# Editing a minibinder against an unannotated Rathayibacter protein

The target is an unannotated protein from an unclassified Rathayibacter, possibly just one domain of it.

Target sequence: MGNVLGDLTLDLGWTPFLVESDVLSGWPELVGPDIAERTTAEGIADGTLTVLCESTAWATQLRMLGPEILTRLRAAFPEADITALKFRGPDQPSWKHGIRSVPGRGPRDTFG

Starting binder sequence: SLKEKRARLEALQEAFSILILLLLDLAAAGGSDSKEYKRYMKYLEEIVDEIAELEKEIEEEEEEEENQ

All structures and changes in binding described here are computed predictions, and none has been confirmed by measurement.

## The two helices and the target's nonpolar patch

The first candidate is Ile20Phe, which greatly increases the binder's predicted affinity for the target. Ile20, on the binder's first helix, rests against target Ile35, Leu62 and Leu65. Phenylalanine keeps that company and also reaches target Ile69, while neighboring binder Leu21 settles onto target Leu65. The broad ring probably fills this nonpolar patch more completely than isoleucine can. This candidate becomes the baseline.

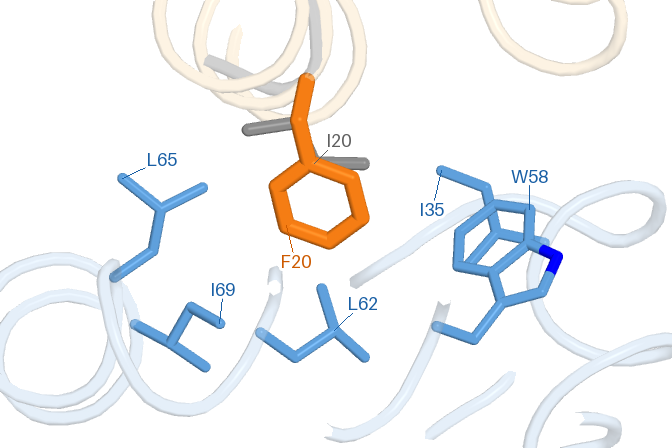
Ile20Phe among target Ile35, Trp58, Leu62, Leu65 and Ile69, with the old side chain in gray, the new one in orange and target residues in blue. Only one of the repeated predictions is pictured each time, with dashes for its possible hydrogen bonds; the text counts only contacts that most of the models share.

Tyr37Trp probably impairs binding. On the binder's second helix, Tyr37 hydrogen bonds to the backbone of target Val31 and leans on target Asp34. Tryptophan instead touches target Gly32 and hydrogen bonds to Asp34, and binder Met41 loses touch with target Trp58. The new bond seems a poor substitute for the one tyrosine makes to the backbone, and Tyr37 stays.

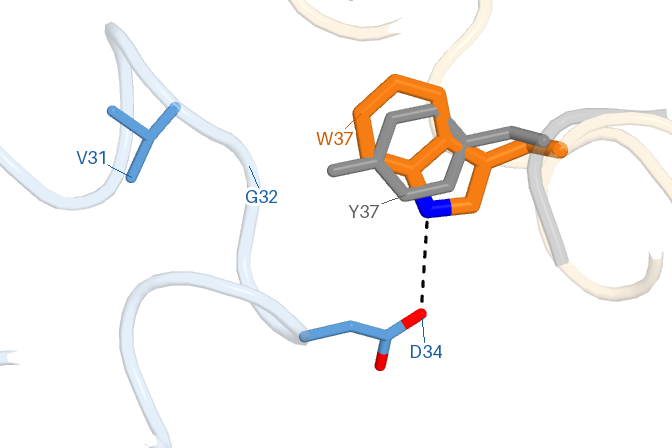
Tyr37Trp near target Val31, Gly32 and Asp34, with the old binder laid onto the new pose.

For Leu21Lys, the predicted effect on binding is unfavorable. Leu21 on the first helix spans target Leu65 and Glu68. A lysine might be expected to pair with that glutamate, but in the model it only lies against it, forming no salt bridge and letting go of Leu65. Binder Leu23 also comes away from target Ile35. The likely cost is a charge at the edge of a nonpolar patch with no pairing to pay for it. The baseline keeps leucine.

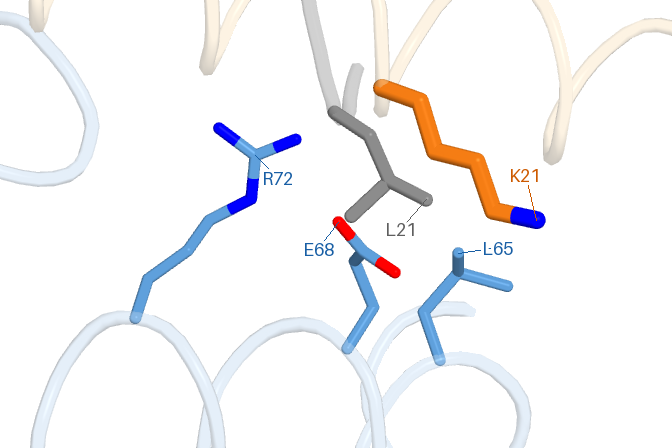
Leu21Lys beside target Leu65, Glu68 and Arg72.

With Met41Arg, predicted binding worsens sharply. Met41 on the second helix lies against target Asp34, Ile35, Arg38 and Trp58. The arginine candidate cannot be placed on the target with confidence, so there are no new contacts to interpret. Plausibly, flexible and uncharged methionine suits this mixed surface, whereas arginine would bring a positive charge close to both nonpolar side chains and Arg38. The edit is dropped.

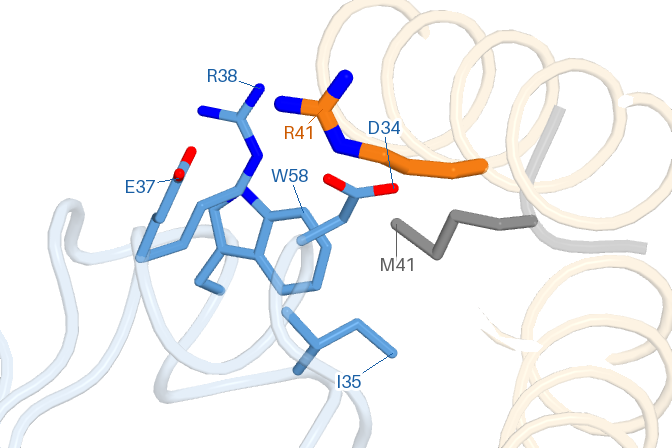
Met41Arg with target Asp34, Ile35, Glu37, Arg38 and Trp58.

If Tyr37Leu is introduced, the forecast is weaker binding. Leucine is shorter and has no hydroxyl, and it makes no lasting contact where tyrosine met target Val31 and Asp34. Elsewhere, binder Leu23 parts from target Ile35 and binder Leu44 from target Trp58. Both replacements for Tyr37 give up the hydrogen bond to the Val31 backbone, which suggests that this bond helps seat the binder. The baseline is unchanged.

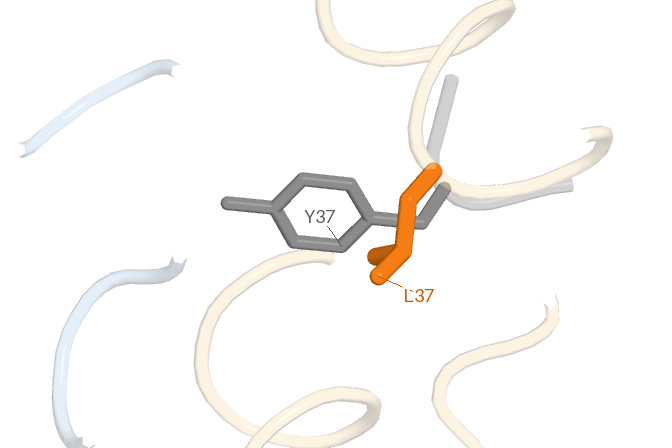
Tyr37Leu with the old binder laid onto the new pose and no target residue close enough to draw.

## Around target Trp58

Within the binder, Val48Ile increases predicted affinity for the target. In the baseline, Val48 on the second helix touches only target Trp58. Isoleucine is also nonpolar and branched, but its extra carbon lets it cover target Ala57 and Gln61 as well. That slightly longer reach probably closes a gap between the two proteins. The new baseline carries Ile20Phe/Val48Ile.

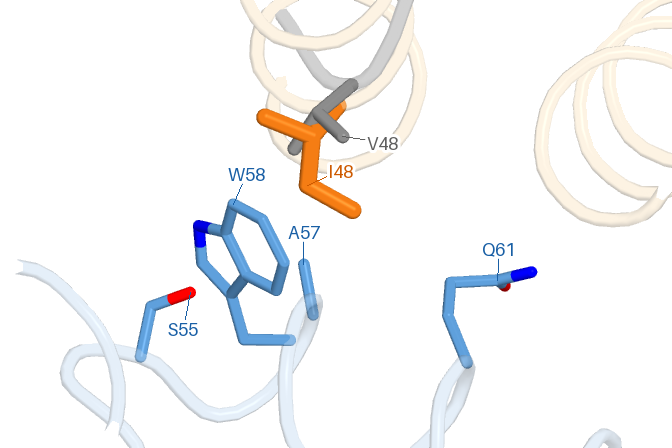
Val48Ile next to target Ser55, Ala57, Trp58 and Gln61.

Phe20Leu is expected to impair binding severely. By now Phe20 nestles among target Ile35, Trp58, Leu62, Leu65 and Ile69, and leucine retains only Leu62 and Leu65. Binder Phe16, a helical turn away, loses its own hold on those same leucines. Since both isoleucine and leucine do much worse than phenylalanine, being nonpolar is apparently not enough here: the site seems to need the size and shape of the ring. Phe20 is kept.

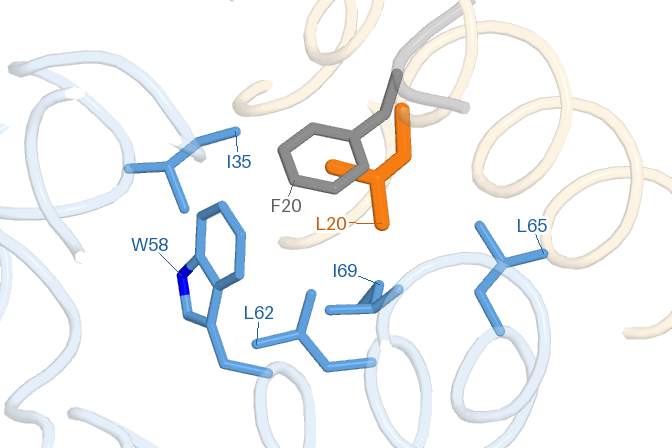
Phe20Leu among target Ile35, Trp58, Leu62, Leu65 and Ile69.

For Glu45Gln, the predicted effect is neutral. Glu45 on the second helix forms a salt bridge with target Arg38. Glutamine lacks the charge but has nearly the same shape, and it lies along Arg38 and hydrogen bonds to it. A polar partner appears to serve this arginine about as well as a charged one. With nothing gained, the baseline retains Glu45.

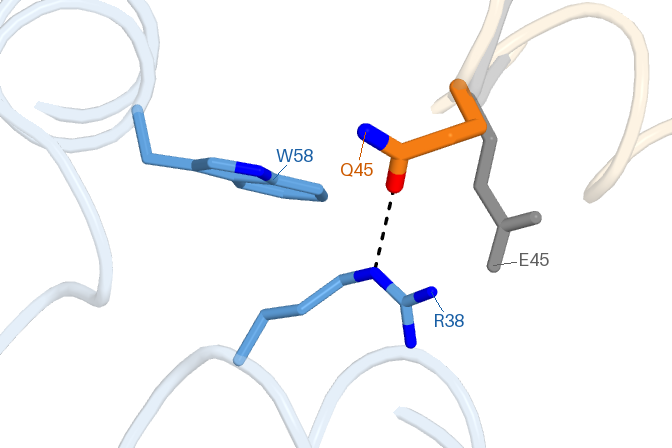
Glu45Gln with target Arg38 and Trp58.

Predicted binding with Leu44Tyr falls steeply. Leu44 sits on the second helix against target Trp58, and the tyrosine candidate yields no trustworthy model of the complex. Any explanation is therefore tentative, but there may be too little room beside Trp58 for a rigid ring, or no partner for its hydroxyl. Leucine stays.

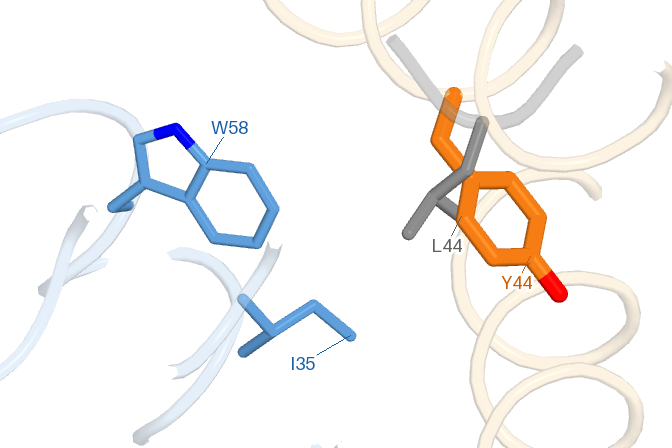
Leu44Tyr near target Ile35 and Trp58.

If Ile48Thr is introduced, the prediction is a large loss of binding. Threonine still touches target Ala57 and Trp58 but no longer reaches Gln61, and a new contact between binder Met41 and target Arg38 does not make up for it. Threonine is close to valine in shape, with a hydroxyl in place of a methyl group. It probably suffers both from being shorter than isoleucine and from putting a polar group against nonpolar neighbors. Ile48 remains.

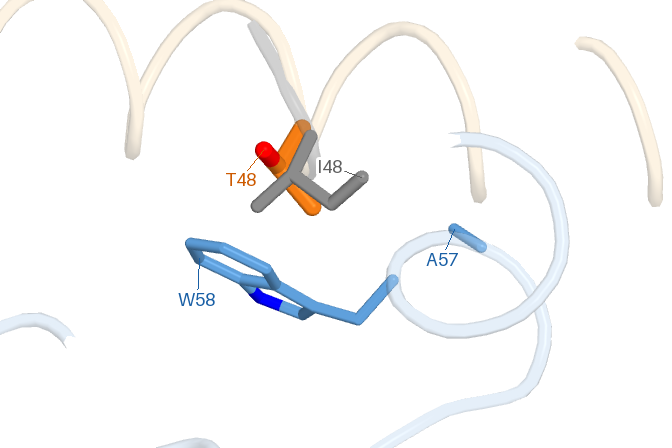
Ile48Thr at target Ala57 and Trp58, with the old binder laid onto the new pose.

## The loop and the helix surfaces

Gly31Met increases the binder's computed affinity for the target. Position 31 is in the loop joining the binder's helices, and neither glycine nor methionine makes a steady contact with the target, so the contacts do not explain the gain. Replacing glycine restricts the backbone and might steady the loop, though that is conjecture. The baseline becomes Ile20Phe/Gly31Met/Val48Ile.

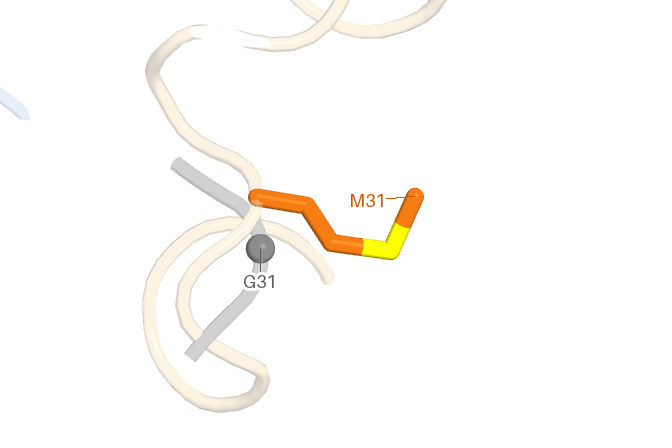
Gly31Met, with no target residue close enough to draw.

Tyr43Arg probably makes no difference to binding. This position on the second helix has no lasting contact with the target as either tyrosine or arginine. That is presumably why it tolerates an arginine when position 41, on the contact face of the same helix, does not. The edit is not carried forward.

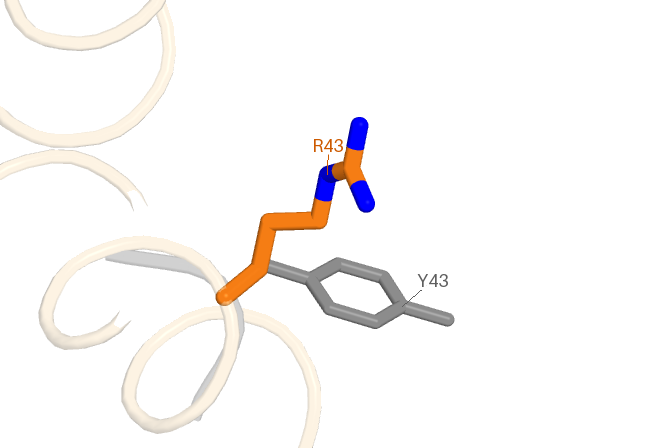
Tyr43Arg, with no target residue within drawing range.

For Ala11Glu, the computed effect is likewise neutral. Neither the small alanine nor the charged glutamate engages the target from this spot on the first helix. A salt bridge does appear far along the chain, between binder Glu63 and target Lys96, but it brings no evident benefit. The baseline keeps Ala11.

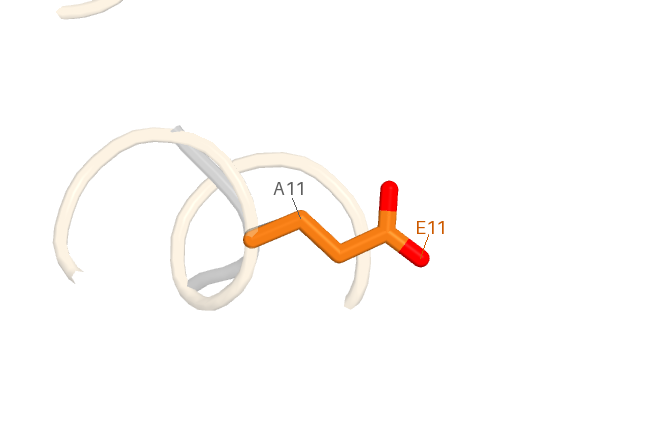
Ala11Glu, with no target residue near enough to show.

## Beside target Ala57

With Ile48Gly, predicted binding deteriorates badly. Removing the side chain leaves position 48 with no steady hold on target Ala57, Trp58 or Gln61. Binder Leu44 picks up a contact with Trp58, but binder Phe20 loses one. Glycine probably leaves a hollow at the interface and may also loosen the helix. Valine, threonine and glycine all trail isoleucine, consistent with a site that rewards enough nonpolar bulk to span Ala57, Trp58 and Gln61. Ile48 stays.

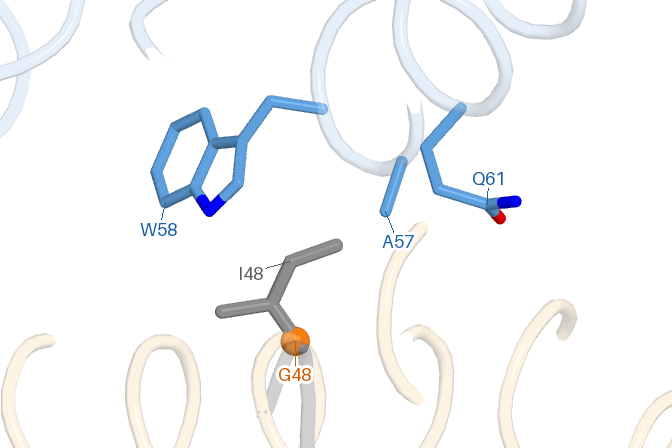
Ile48Gly facing target Ala57, Trp58 and Gln61.

If Ala52Gly is introduced, no change in binding is predicted. One turn beyond Ile48, Ala52 only grazes target Ala57, and glycine does the same. Binder Glu45 stops lying against target Arg38, at no apparent cost. The substitution so damaging at position 48 is probably tolerated here because alanine covers so little of the target. The baseline is unchanged.

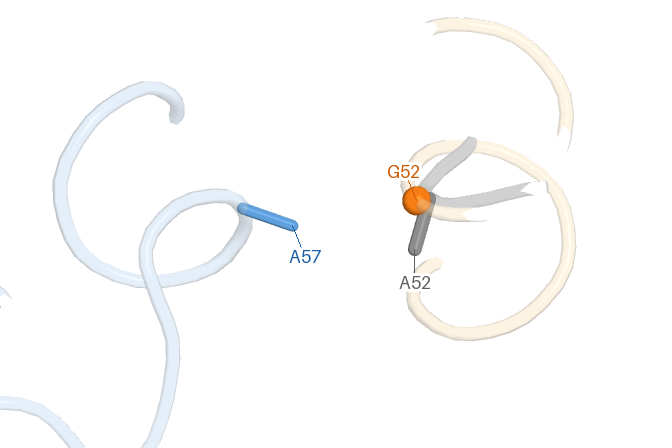
Ala52Gly beside target Ala57.

## The margins of the interface

Ser32Thr does not alter the binder's predicted affinity. In the binder's loop, Ser32 just brushes target Pro33, and threonine, with its added methyl group, sits more firmly against it. Meanwhile binder Tyr37 stops leaning on target Asp34. These small changes may cancel, or both may matter little. Ser32 is retained.

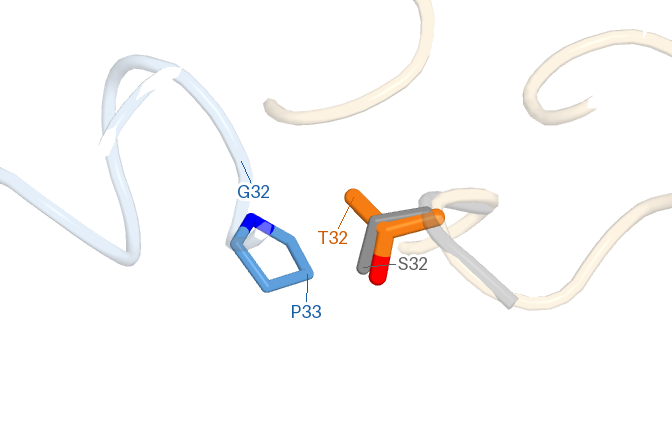
Ser32Thr near target Gly32 and Pro33.

Ser17Gly probably leaves binding as it is. Ser17 on the first helix rests on target Leu65, which glycine scarcely reaches. Binder Leu21 shifts from target Leu65 to Arg72, binder Gln13 stops packing against target Gln61, and binder Tyr37 comes off target Asp34. These contacts appear to be adjustable, which also suggests that the earlier lysine at position 21 cost more than just its contact with Leu65. The edit is not adopted.

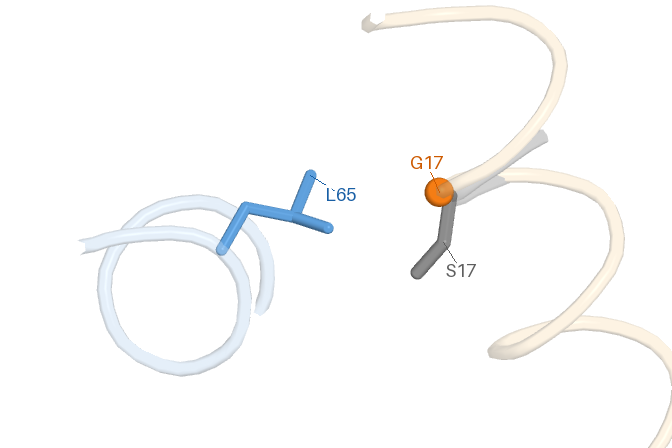
Ser17Gly next to target Leu65.

For Glu66Ala, the predicted effect on binding is neutral. Glu66 lies near the end of the second helix, in the binder's acidic tail, and neither it nor alanine holds a steady contact with the target. Its charge seems to contribute little to the interface. The baseline keeps glutamate.

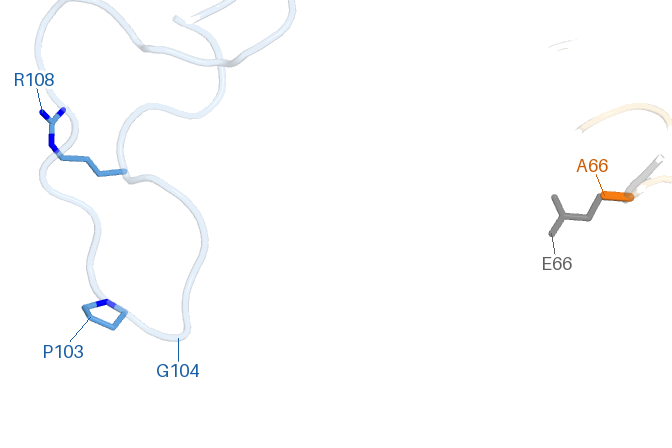
Glu66Ala with target Pro103, Gly104 and Arg108.

## Beside target Val31 and Ile35

With Leu23Phe, predicted binding worsens greatly. Leu23 on the first helix touches target Ile35, as does phenylalanine, but the surroundings rearrange. Binder Tyr37 trades its hydrogen bond to the target Val31 backbone for bonds to the side chain and backbone of target Asp34. Binder Met41 gains target Trp58 while binder Phe20 loses it, and binder Gln13 no longer packs against target Gln61. The ring probably crowds a site that leucine already fills, nudging its neighbors out of place. As with Tyr37Trp, new bonds to Asp34 fail to compensate, and Leu23 stays.

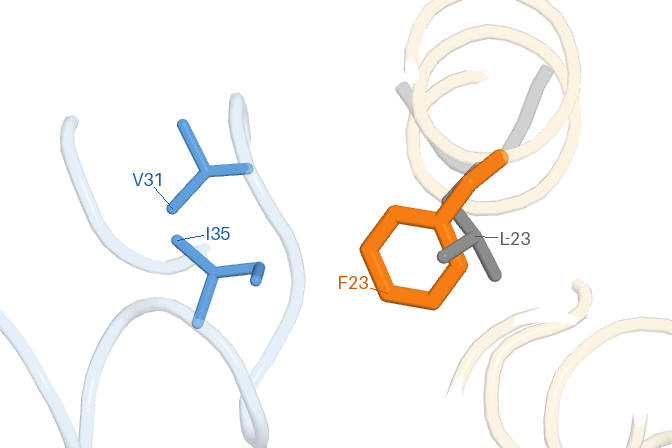
Leu23Phe beside target Val31 and Ile35.

## The whole interface

The best design overall is Ile20Phe/Gly31Met/Val48Ile. It is predicted to bind far better than the starting binder, and its interface is modelled with confidence.

Final binder sequence: SLKEKRARLEALQEAFSILFLLLLDLAAAGMSDSKEYKRYMKYLEEIIDEIAELEKEIEEEEEEEENQ

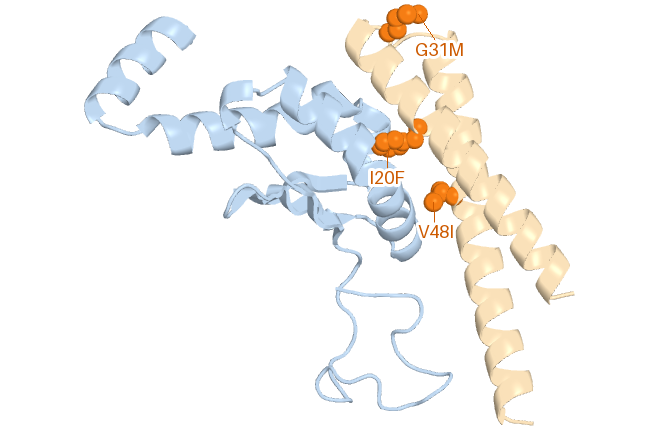
The whole final complex, with the target in pale blue, the binder in pale orange and the side chains that differ from the start as orange spheres.

The predictions favor a binder that closely fills the target's nonpolar patch of Ile35, Trp58, Leu62, Leu65 and Ile69. On the binder, that means a phenylalanine ring at position 20 and isoleucine at position 48, which extends the coverage to target Ala57 and Gln61. Around them, the models prefer medium-sized nonpolar side chains: Leu21, Leu23, Met41 and Leu44. Binder Phe16, Leu24 and Ile51 also lie against the target, though no edit tests them.

Among the polar contacts, the predictions favor binder Tyr37 with its hydrogen bond to the target Val31 backbone. Glutamate and glutamine serve equally at position 45, opposite target Arg38, while the salt bridge from binder Asp25 to target Arg72 is untested. Methionine is preferred to glycine at loop position 31, for reasons the contacts leave open, and binder positions 11, 17, 32, 43, 52 and 66 tolerate the edits tried.

The predictions argue against smaller side chains at binder positions 20 and 48, a polar one at 48, positive charges at 21 and 41, aromatic rings at 23 and 44, and edits that dislodge Tyr37 from the target backbone. In these models, extra bulk pays where it reaches more of the nonpolar patch without displacing its neighbors.